User: The target is a nuclear transport factor 2 family protein from Gammaproteobacteria, and the design is a 63-residue minibinder.

Target sequence: MADRVALQHLVNAYCHAIDRRNYALLRTLYHPGASDDHRPYFQGSAEDYINWLPSMLDNWQATSHAISNCLFIVDGDEAEGEILTRAWHRSKDGKQDVIGYGRYADRYQKRDGIWRFAHRSLVLDYADTHAVNLAEGSAEVADNAGQAGSGDPVYTALALFAKDRTARNDTSGKKVK

Starting binder: STREKLREKFLEYIRRMVEKYVKNGPGDDRLFNIVEYWIVMFIAIYGDSDEIEELAERLYAKR

In silico complex, binder last:
Amino acid sequence: MADRVALQHLVNAYCHAIDRRNYALLRTLYHPGASDDHRPYFQGSAEDYINWLPSMLDNWQATSHAISNCLFIVDGDEAEGEILTRAWHRSKDGKQDVIGYGRYADRYQKRDGIWRFAHRSLVLDYADTHAVNLAEGSAEVADNAGQAGSGDPVYTALALFAKDRTARNDTSGKKVK
Amino acid sequence: STREKLREKFLEYIRRMVEKYVKNGPGDDRLFNIVEYWIVMFIAIYGDSDEIEELAERLYAKR
Repeated sequence: MADRVALQHLVNAYCHAIDRRNYALLRTLYHPGASDDHRPYFQGSAEDYINWLPSMLDNWQATSHAISNCLFIVDGDEAEGEILTRAWHRSKDGKQDVIGYGRYADRYQKRDGIWRFAHRSLVLDYADTHAVNLAEGSAEVADNAGQAGSGDPVYTALALFAKDRTARNDTSGKKVK
Repeated sequence: STREKLREKFLEYIRRMVEKYVKNGPGDDRLFNIVEYWIVMFIAIYGDSDEIEELAERLYAKR
């Protein structure tokens, strides 16, 4: 039961990290030597995947990765998951929405008491591309409109989230030994 | 370069998916939407080009 709770947090944290461009957090979610398969975009080490991700994500005005059905099978310090996902992308010009409907096929390992990805694969089941109705674009003028990265209102509204993000950047950048 | 190798692999995948749709798929809305999605994603990452526009035109002509 504790293992499933940790795995659920792990897969939620991935979606948050992607949508907020929190790469410091994202790196902590994979074990050393882990792999990621996002063919046809990318296939290779998780380190190389995360280094590649800005070339994908910086081309969108906004993204929202949502997960729902999560099925985990746990066997000691190893686990697998099938994670139903929906990945929304708004084009930079605001005129198109692109939605991938898929699943993550995951392998996880617990090392030193910590569950992380050992492997993640994307499976695309369906997709939809459509024009955005700009007459309903009132959200684009709202003070609380979402943003990619550290400018998002979540970091103003939630002090613990802001502190956590700052701490991860400080750890990755300041503690050179 | 690594970026150019990734681009070419993605483009080759799109070529094969367009061919699959043109040959076996006209009327298959699910396959159409998936191929369209990959074309849109390619353009978002790598920008427009004569080849990707030609592939898109082939896809739409057979819808």

What is the site like?

Expert: It is largely hydrophobic. The target's strands supply Tyr41, His89, Val98, Leu124 and Tyr126, with helical Met56 and loop residues Pro40 and Trp60 alongside. The binder meets them mainly with its second helix, helped by its first. Every structure and binding effect here is computed, not measured.

User: Take the starting binder as the template. Would a mutant with phenylalanine 10 to tyrosine and tyrosine 37 to lysine improve on it?

Expert: No, it is a large predicted setback. Position 10, in the first helix, keeps its contacts. Lys37, in the second, still hydrogen-bonds to target Tyr41 but loses target Ile99 and puts a charge against the target's Val98 and Leu124, which is probably costly.

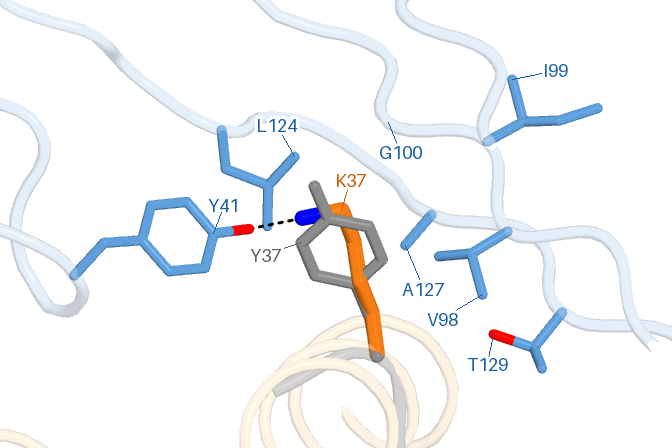
Tyrosine 37 to lysine near target Tyr41, Val98 and Leu124, with the old side chain gray, the new one orange and target residues blue. Here and below, any dashes link polar atoms that lie close in one sampled model; the discussion ignores those that don't recur across predictions.

User: Would asparagine 33 to arginine with tryptophan 38 to histidine strengthen the predicted grip?

Expert: Yes, predicted binding strengthens. His38 gives up target Leu124 but hydrogen-bonds to target Tyr41, replacing the bond from binder Tyr37. Arg33 rests on target Tyr126 without asparagine's hydrogen bonds, while binder Asp29 now bonds to that tyrosine. Either change could be responsible, and both enter the template.

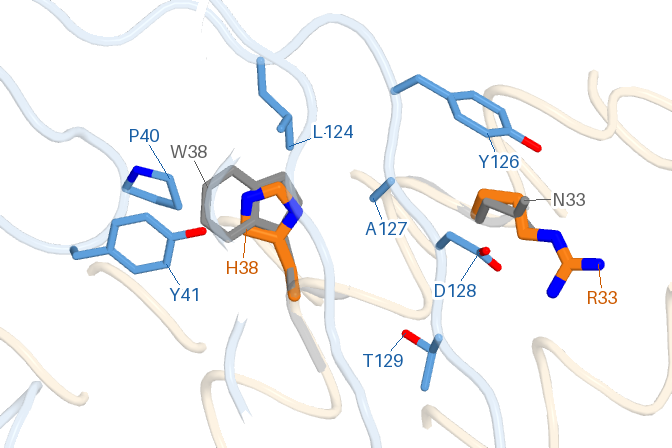
Tryptophan 38 to histidine and asparagine 33 to arginine, near target Pro40, Tyr41 and Tyr126.

User: What happens to affinity with leucine 6 to phenylalanine, methionine 41 to glutamine and alanine 44 to methionine?

Expert: Predicted affinity falls sharply. Phe6, in the first helix, adds target Trp52, and Met44 reaches nothing new. Gln41 loses target Met56 and sets a polar amide against the target's Tyr41 and Trp60, plausibly a poor match.

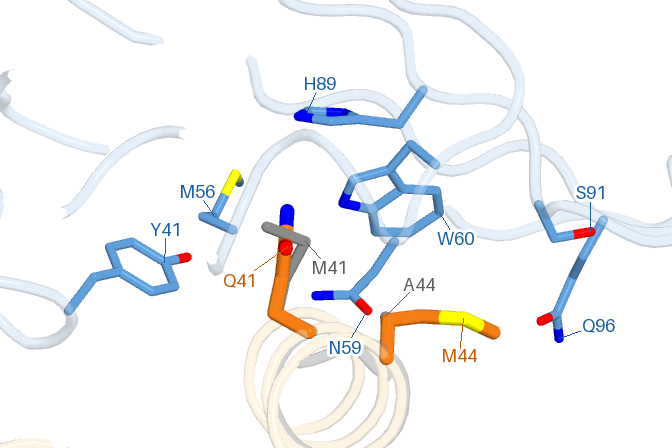
Methionine 41 to glutamine and alanine 44 to methionine, near target Tyr41, Met56 and Trp60.

User: What is the outcome of arginine 33 to aspartate, histidine 38 to phenylalanine and aspartate 48 to proline?

Expert: A reduction in predicted binding. Phe38 touches target Leu124 but cannot hydrogen-bond to target Tyr41. Asp33 leaves target Tyr126, and the binder's Asp29 and Arg30 lose hold of it too. Loop position 48 makes no lasting contact either way.

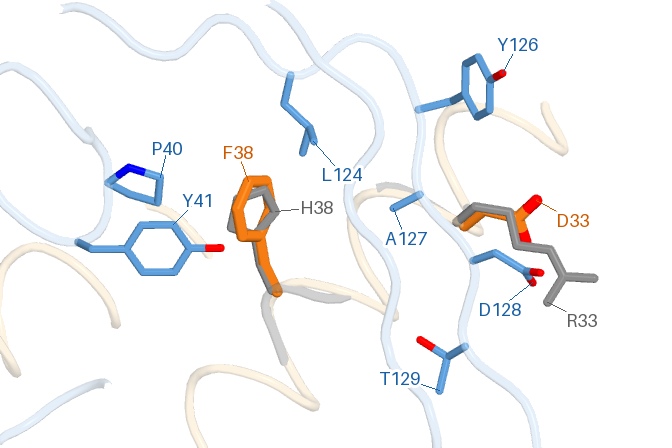
Histidine 38 to phenylalanine and arginine 33 to aspartate, near target Tyr41, Leu124 and Tyr126.

User: Would you expect phenylalanine 10 to proline with alanine 44 to tryptophan to destabilise the complex?

Expert: Yes, it is predicted to be less stable. Trp44 adds the target's Ser91 and Asp93 and a hydrogen bond to its Gln96, but binder Met41 loses target Met56. Pro10 keeps the old contacts, though proline may strain the first helix.

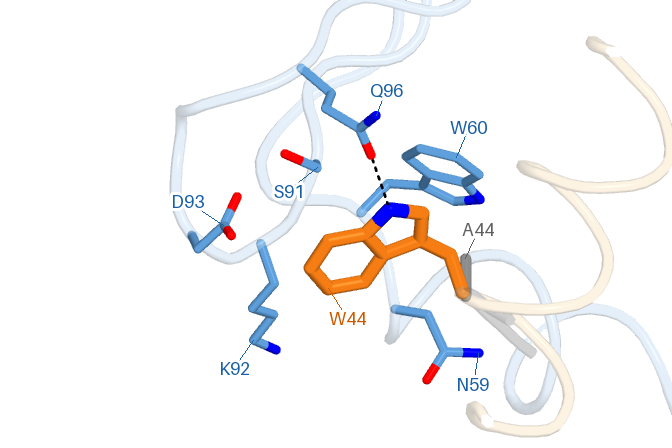
Alanine 44 to tryptophan, near target Trp60, Ser91, Asp93 and Gln96.

User: If I introduce arginine 30 to lysine and alanine 44 to phenylalanine, does binding go down?

Expert: Yes, it drops steeply in the prediction. Arg30 hydrogen-bonds to the backbone of target Asp125 and lies against target Tyr126, whereas lysine only grazes them, so charge alone seems insufficient. Phe44 adds target Ser91, though its bulk may be unwelcome.

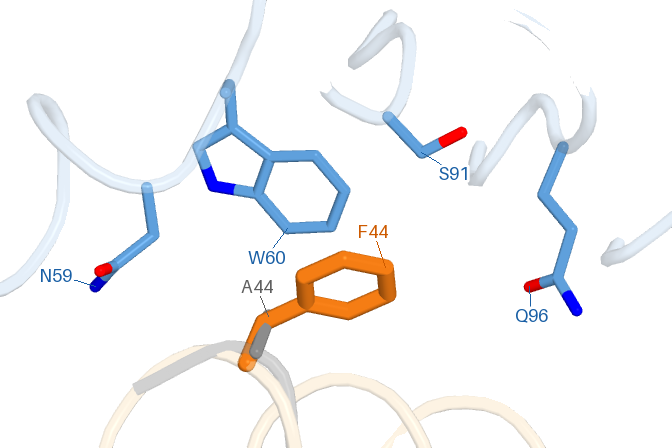
Alanine 44 to phenylalanine, near target Asn59, Trp60 and Ser91.

User: Would a mutant with phenylalanine 10 to isoleucine, glutamate 36 to arginine and methionine 41 to glutamine beat the template?

Expert: No, it is predicted to be far worse. Ile10 keeps its partners, and the binder's Arg36 and Arg33 form salt bridges with target Asp128. But Gln41 again loses target Met56, and binder Tyr37 loses the target's Ile99 and Gly100. The new charge pairs apparently cannot compensate.

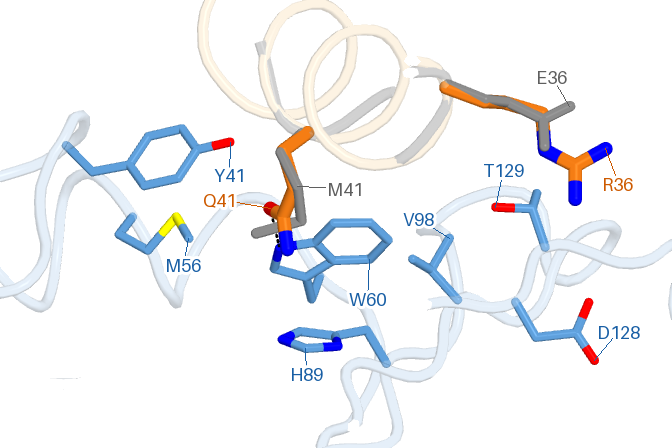
Methionine 41 to glutamine and glutamate 36 to arginine, near target Met56, Trp60 and Asp128.

User: Would isoleucine 34 to arginine with histidine 38 to isoleucine tighten the modelled grip?

Expert: No, the modelled grip weakens greatly. Arg34 trades hydrophobic packing on target Leu124 for a hydrogen bond to its backbone. Ile38 loses target Tyr41 and only brushes target Pro40, so it probably fills this spot poorly.

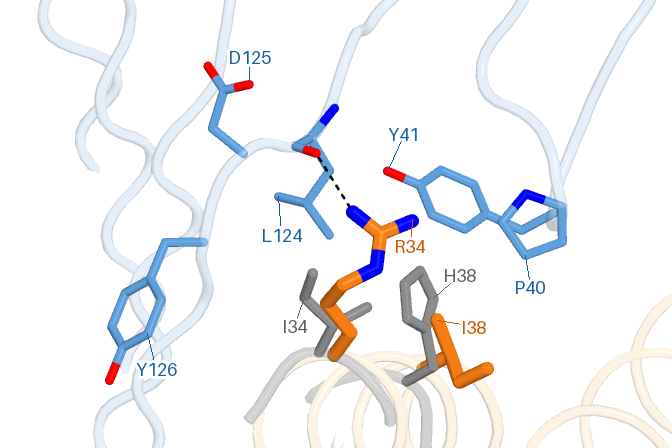
Histidine 38 to isoleucine and isoleucine 34 to arginine, near target Pro40, Tyr41 and Leu124.

User: What happens to affinity with phenylalanine 10 to leucine, tyrosine 13 to alanine and methionine 41 to phenylalanine?

Expert: Predicted affinity rises. Phe41 gives up target Met56 but adds the target's His89 and Val98 to its Tyr41 and Trp60, a setting that should suit a nonpolar ring. In the first helix, the smaller Leu10 and Ala13 still cover target Pro40. The credit cannot be divided, and all three changes join the template.

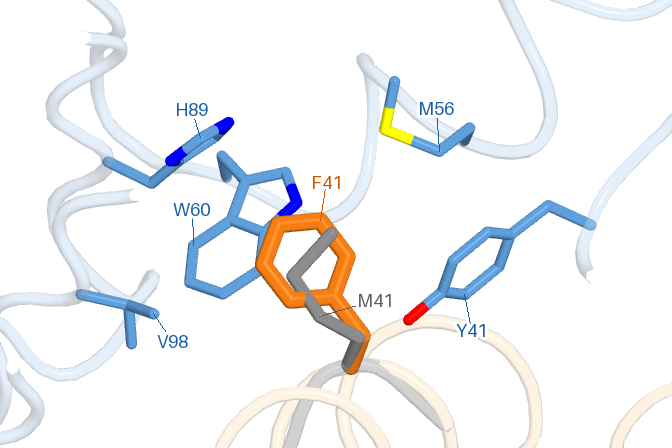
Methionine 41 to phenylalanine, among target Tyr41, Trp60, His89 and Val98.

User: What comes of aspartate 29 to glycine, glutamate 36 to isoleucine and phenylalanine 41 to tyrosine?

Expert: A large reduction in predicted binding. Gly29 loses the hydrogen bond to target Tyr126 and may loosen the second helix. Ile36 stays on target Thr129. The binder's new Tyr41 hydrogen-bonds to target His89 and touches target Met56, but leaves target Val98; its hydroxyl may be awkward here.

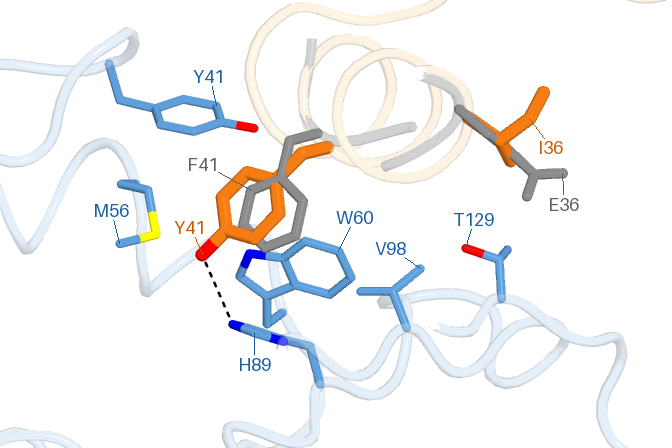
Phenylalanine 41 to tyrosine and glutamate 36 to isoleucine, near target His89, Val98 and Thr129.

User: Would leucine 6 to phenylalanine, arginine 30 to tyrosine and tyrosine 37 to glutamine destabilise the complex?

Expert: Yes, severely, according to the prediction. Phe6 settles against the target's Phe42 and Trp52, but Tyr30 lacks the backbone hydrogen bond to target Asp125. Gln37 loses target Gly100 and brings a polar group to a hydrophobic patch. Binder His38 also loses its bond to target Tyr41.

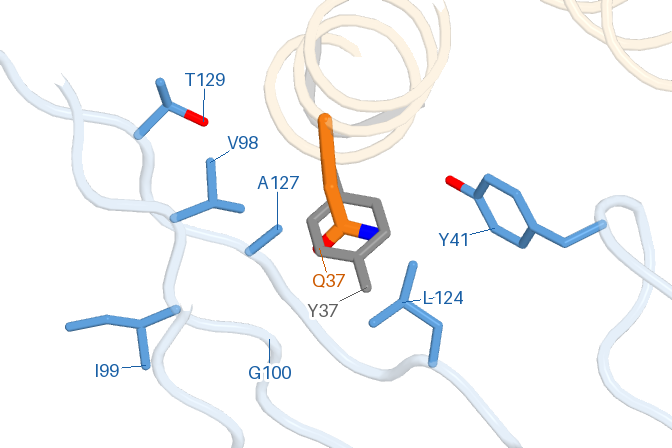
Tyrosine 37 to glutamine, near target Val98, Gly100 and Leu124.

User: With arginine 3 to glutamate, leucine 6 to lysine and tyrosine 37 to glutamate, does binding go down?

Expert: Yes, predicted binding drops a long way. Position 3 remains marginal, and Lys6 touches target Trp52. Glu37 hydrogen-bonds to target Tyr41 in place of binder His38, but abandons the target's Val98, Gly100 and Leu124. That lost packing is the likeliest cause.

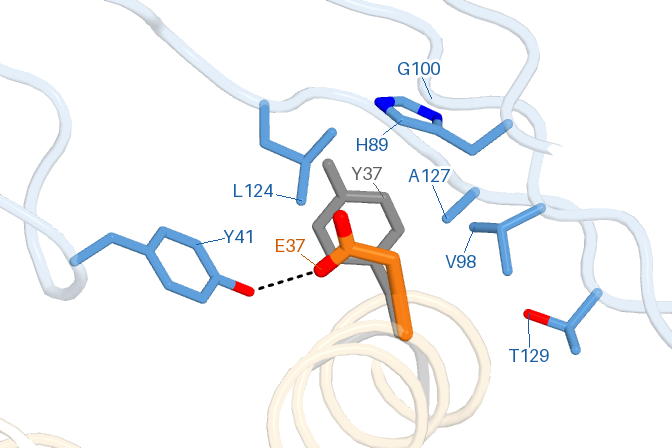
Tyrosine 37 to glutamate, near target Tyr41, Val98 and Leu124.

User: Would tyrosine 37 to leucine, phenylalanine 41 to methionine and alanine 44 to asparagine improve on the template?

Expert: No, it is predicted to be a lateral move, so the template stays. Leu37 keeps the target's Val98 and Ala127, Met41 keeps phenylalanine's partners except target His89, and Asn44 stays on target Trp60. Retaining hydrophobic side chains at 37 and 41 may be enough.

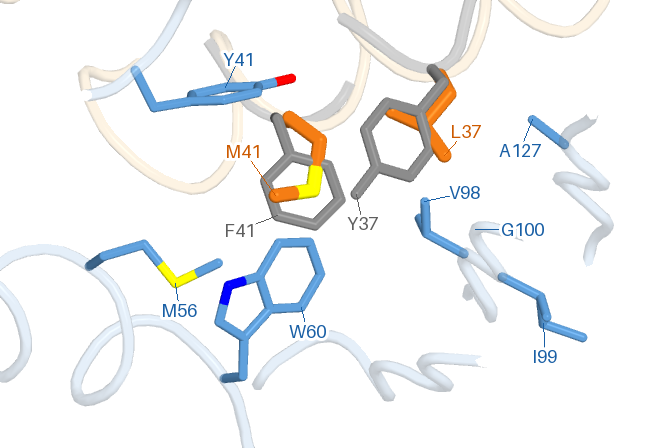
Tyrosine 37 to leucine and phenylalanine 41 to methionine, near target Tyr41, Trp60, Val98 and Ala127.

User: Would arginine 30 to valine, isoleucine 34 to phenylalanine and alanine 44 to phenylalanine strengthen the computed grip?

Expert: No, the computed grip is much weaker. Phe34 keeps target Leu124, and Phe44 adds the target's Ser91 and Gln96. However, Val30 cannot bond to the backbone of target Asp125, and binder Asp29 loses target Tyr126. Both the missing bonds and the bulk at 44 are suspects.

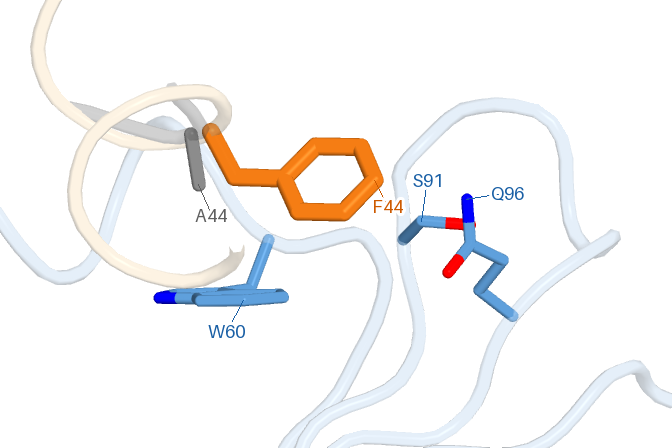
Alanine 44 to phenylalanine, near target Trp60, Ser91 and Gln96.

User: What happens to affinity with phenylalanine 42 to leucine and isoleucine 45 to glutamine?

Expert: Predicted affinity falls sharply. Gln45 gains a hydrogen bond to target Ser55 but loses isoleucine's packing on target Tyr41. Binder position 42 has no lasting target contact, so any effect there may come through the binder's own fold.

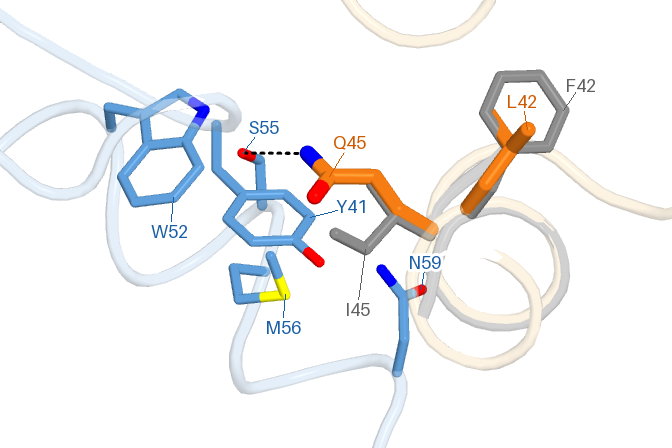
Isoleucine 45 to glutamine and phenylalanine 42 to leucine, near target Tyr41, Ser55 and Met56.

User: What is the outcome of leucine 6 to valine, alanine 13 to serine and phenylalanine 41 to valine?

Expert: A large predicted loss of binding. Val6 no longer reaches the target, and Ser13 hardly meets target Pro40. Val41 touches the target's Tyr41 and Met56 but seems too short for its Trp60, His89 and Val98.

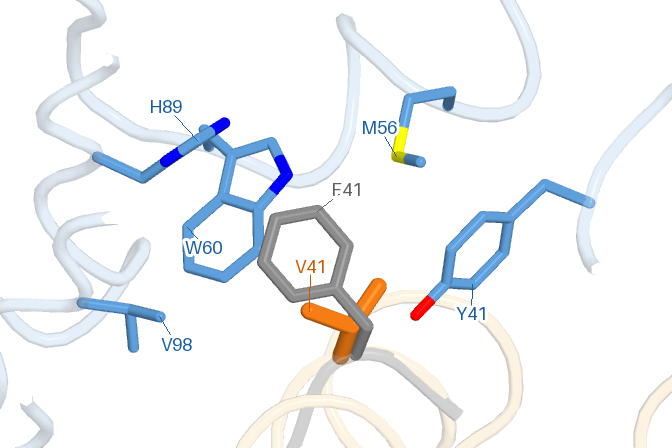
Phenylalanine 41 to valine, near target Tyr41, Met56, Trp60 and Val98.

User: Would proline 26 to glutamate with tyrosine 37 to leucine destabilise the complex?

Expert: No, predicted stability is about the same, and the template stays. Loop position 26 remains off the interface. Leu37 covers the target's Val98, Leu124 and Ala127, suggesting that this patch needs hydrophobic packing more than an aromatic ring.

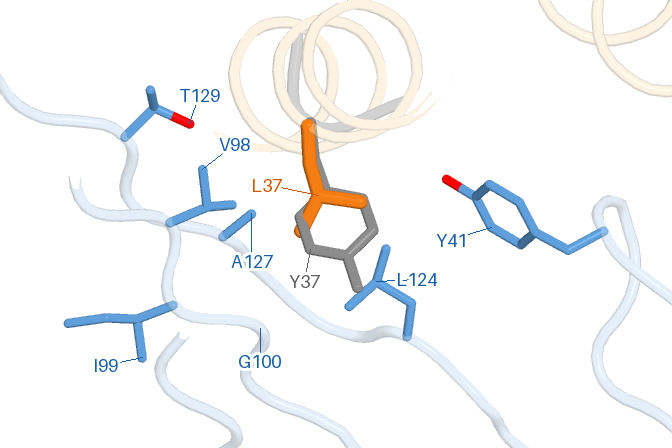
Tyrosine 37 to leucine, near target Val98, Leu124 and Ala127.

User: If I introduce leucine 6 to isoleucine, aspartate 29 to isoleucine and arginine 33 to tyrosine, does binding go down?

Expert: Yes, predicted binding drops heavily. The template's Asp29 and Arg33 both engage target Tyr126, so replacing them may matter. But the mutant cannot be placed reliably on the target, leaving its contacts unknown.

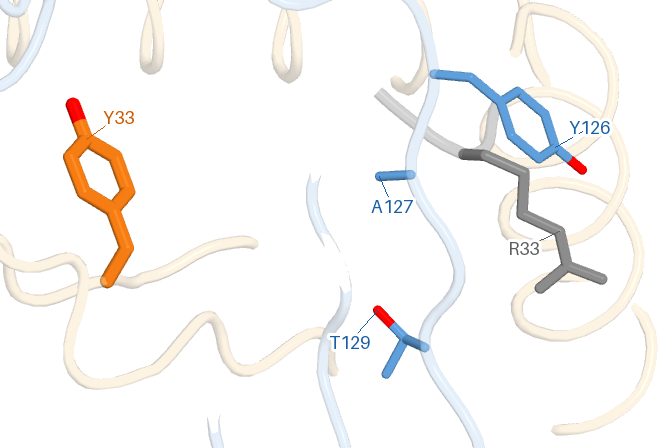
Arginine 33 to tyrosine, laid onto the template's pose near target Tyr126, Ala127 and Thr129.

User: Would asparagine 24 to arginine with aspartate 28 to glutamine improve on the template?

Expert: No, it is a predicted setback. Position 24 in the first helix and position 28 in the loop make no lasting target contact before or after, so the contacts do not explain it.

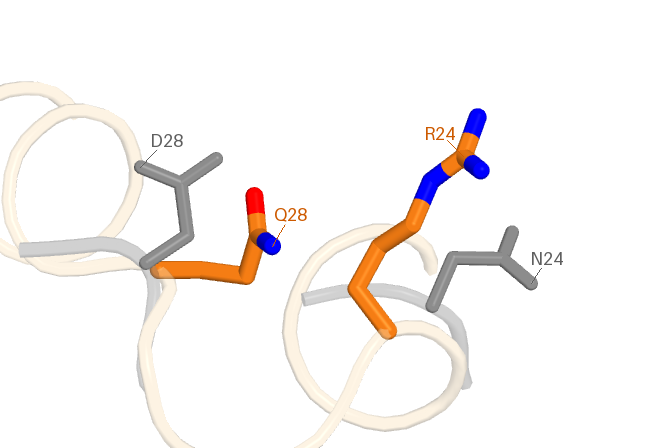
Asparagine 24 to arginine and aspartate 28 to glutamine, with no target residue close enough to draw.

User: Which design comes out best overall?

Expert: The current template, whose interface is confidently predicted. It differs from the starting binder by Leu10, Ala13, Arg33, His38 and Phe41.

Its sequence: STREKLREKLLEAIRRMVEKYVKNGPGDDRLFRIVEYHIVFFIAIYGDSDEIEELAERLYAKR

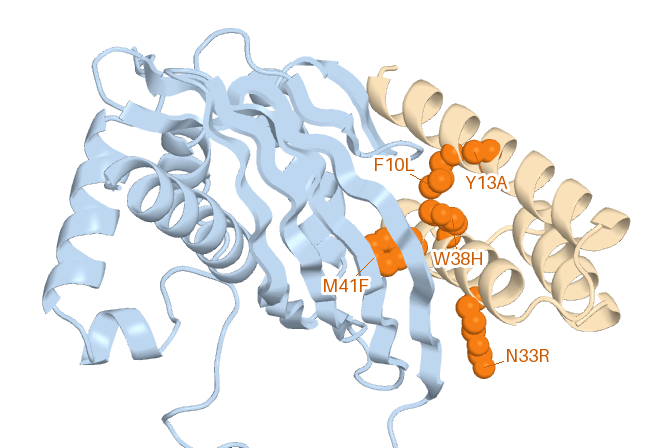
The whole final complex, with the target pale blue, the binder pale orange and side chains that differ from the start as orange spheres.

User: So what does this target want from a binder?

Expert: The predictions favor a hydrophobic face on the second helix, though changes come in groups, so individual roles are inferred. Binder position 37 suits tyrosine or leucine over target Val98, and position 41 suits phenylalanine or methionine against the target's Tyr41 and Trp60. The binder's Ile34 and Ile45 extend that face, while its Leu10 and Ala13 cover target Pro40.

They also favor specific polar contacts: binder His38 to target Tyr41, binder Arg30 to the backbone of target Asp125, and binder Asp29 to target Tyr126, with binder Arg33 packed alongside.

They argue against replacing Arg30, against lysine, glutamine or glutamate at 37, against glutamine, tyrosine or valine at 41, and against bulky residues at 44. Trading hydrophobic packing for a new hydrogen bond or salt bridge tends to lower predicted binding.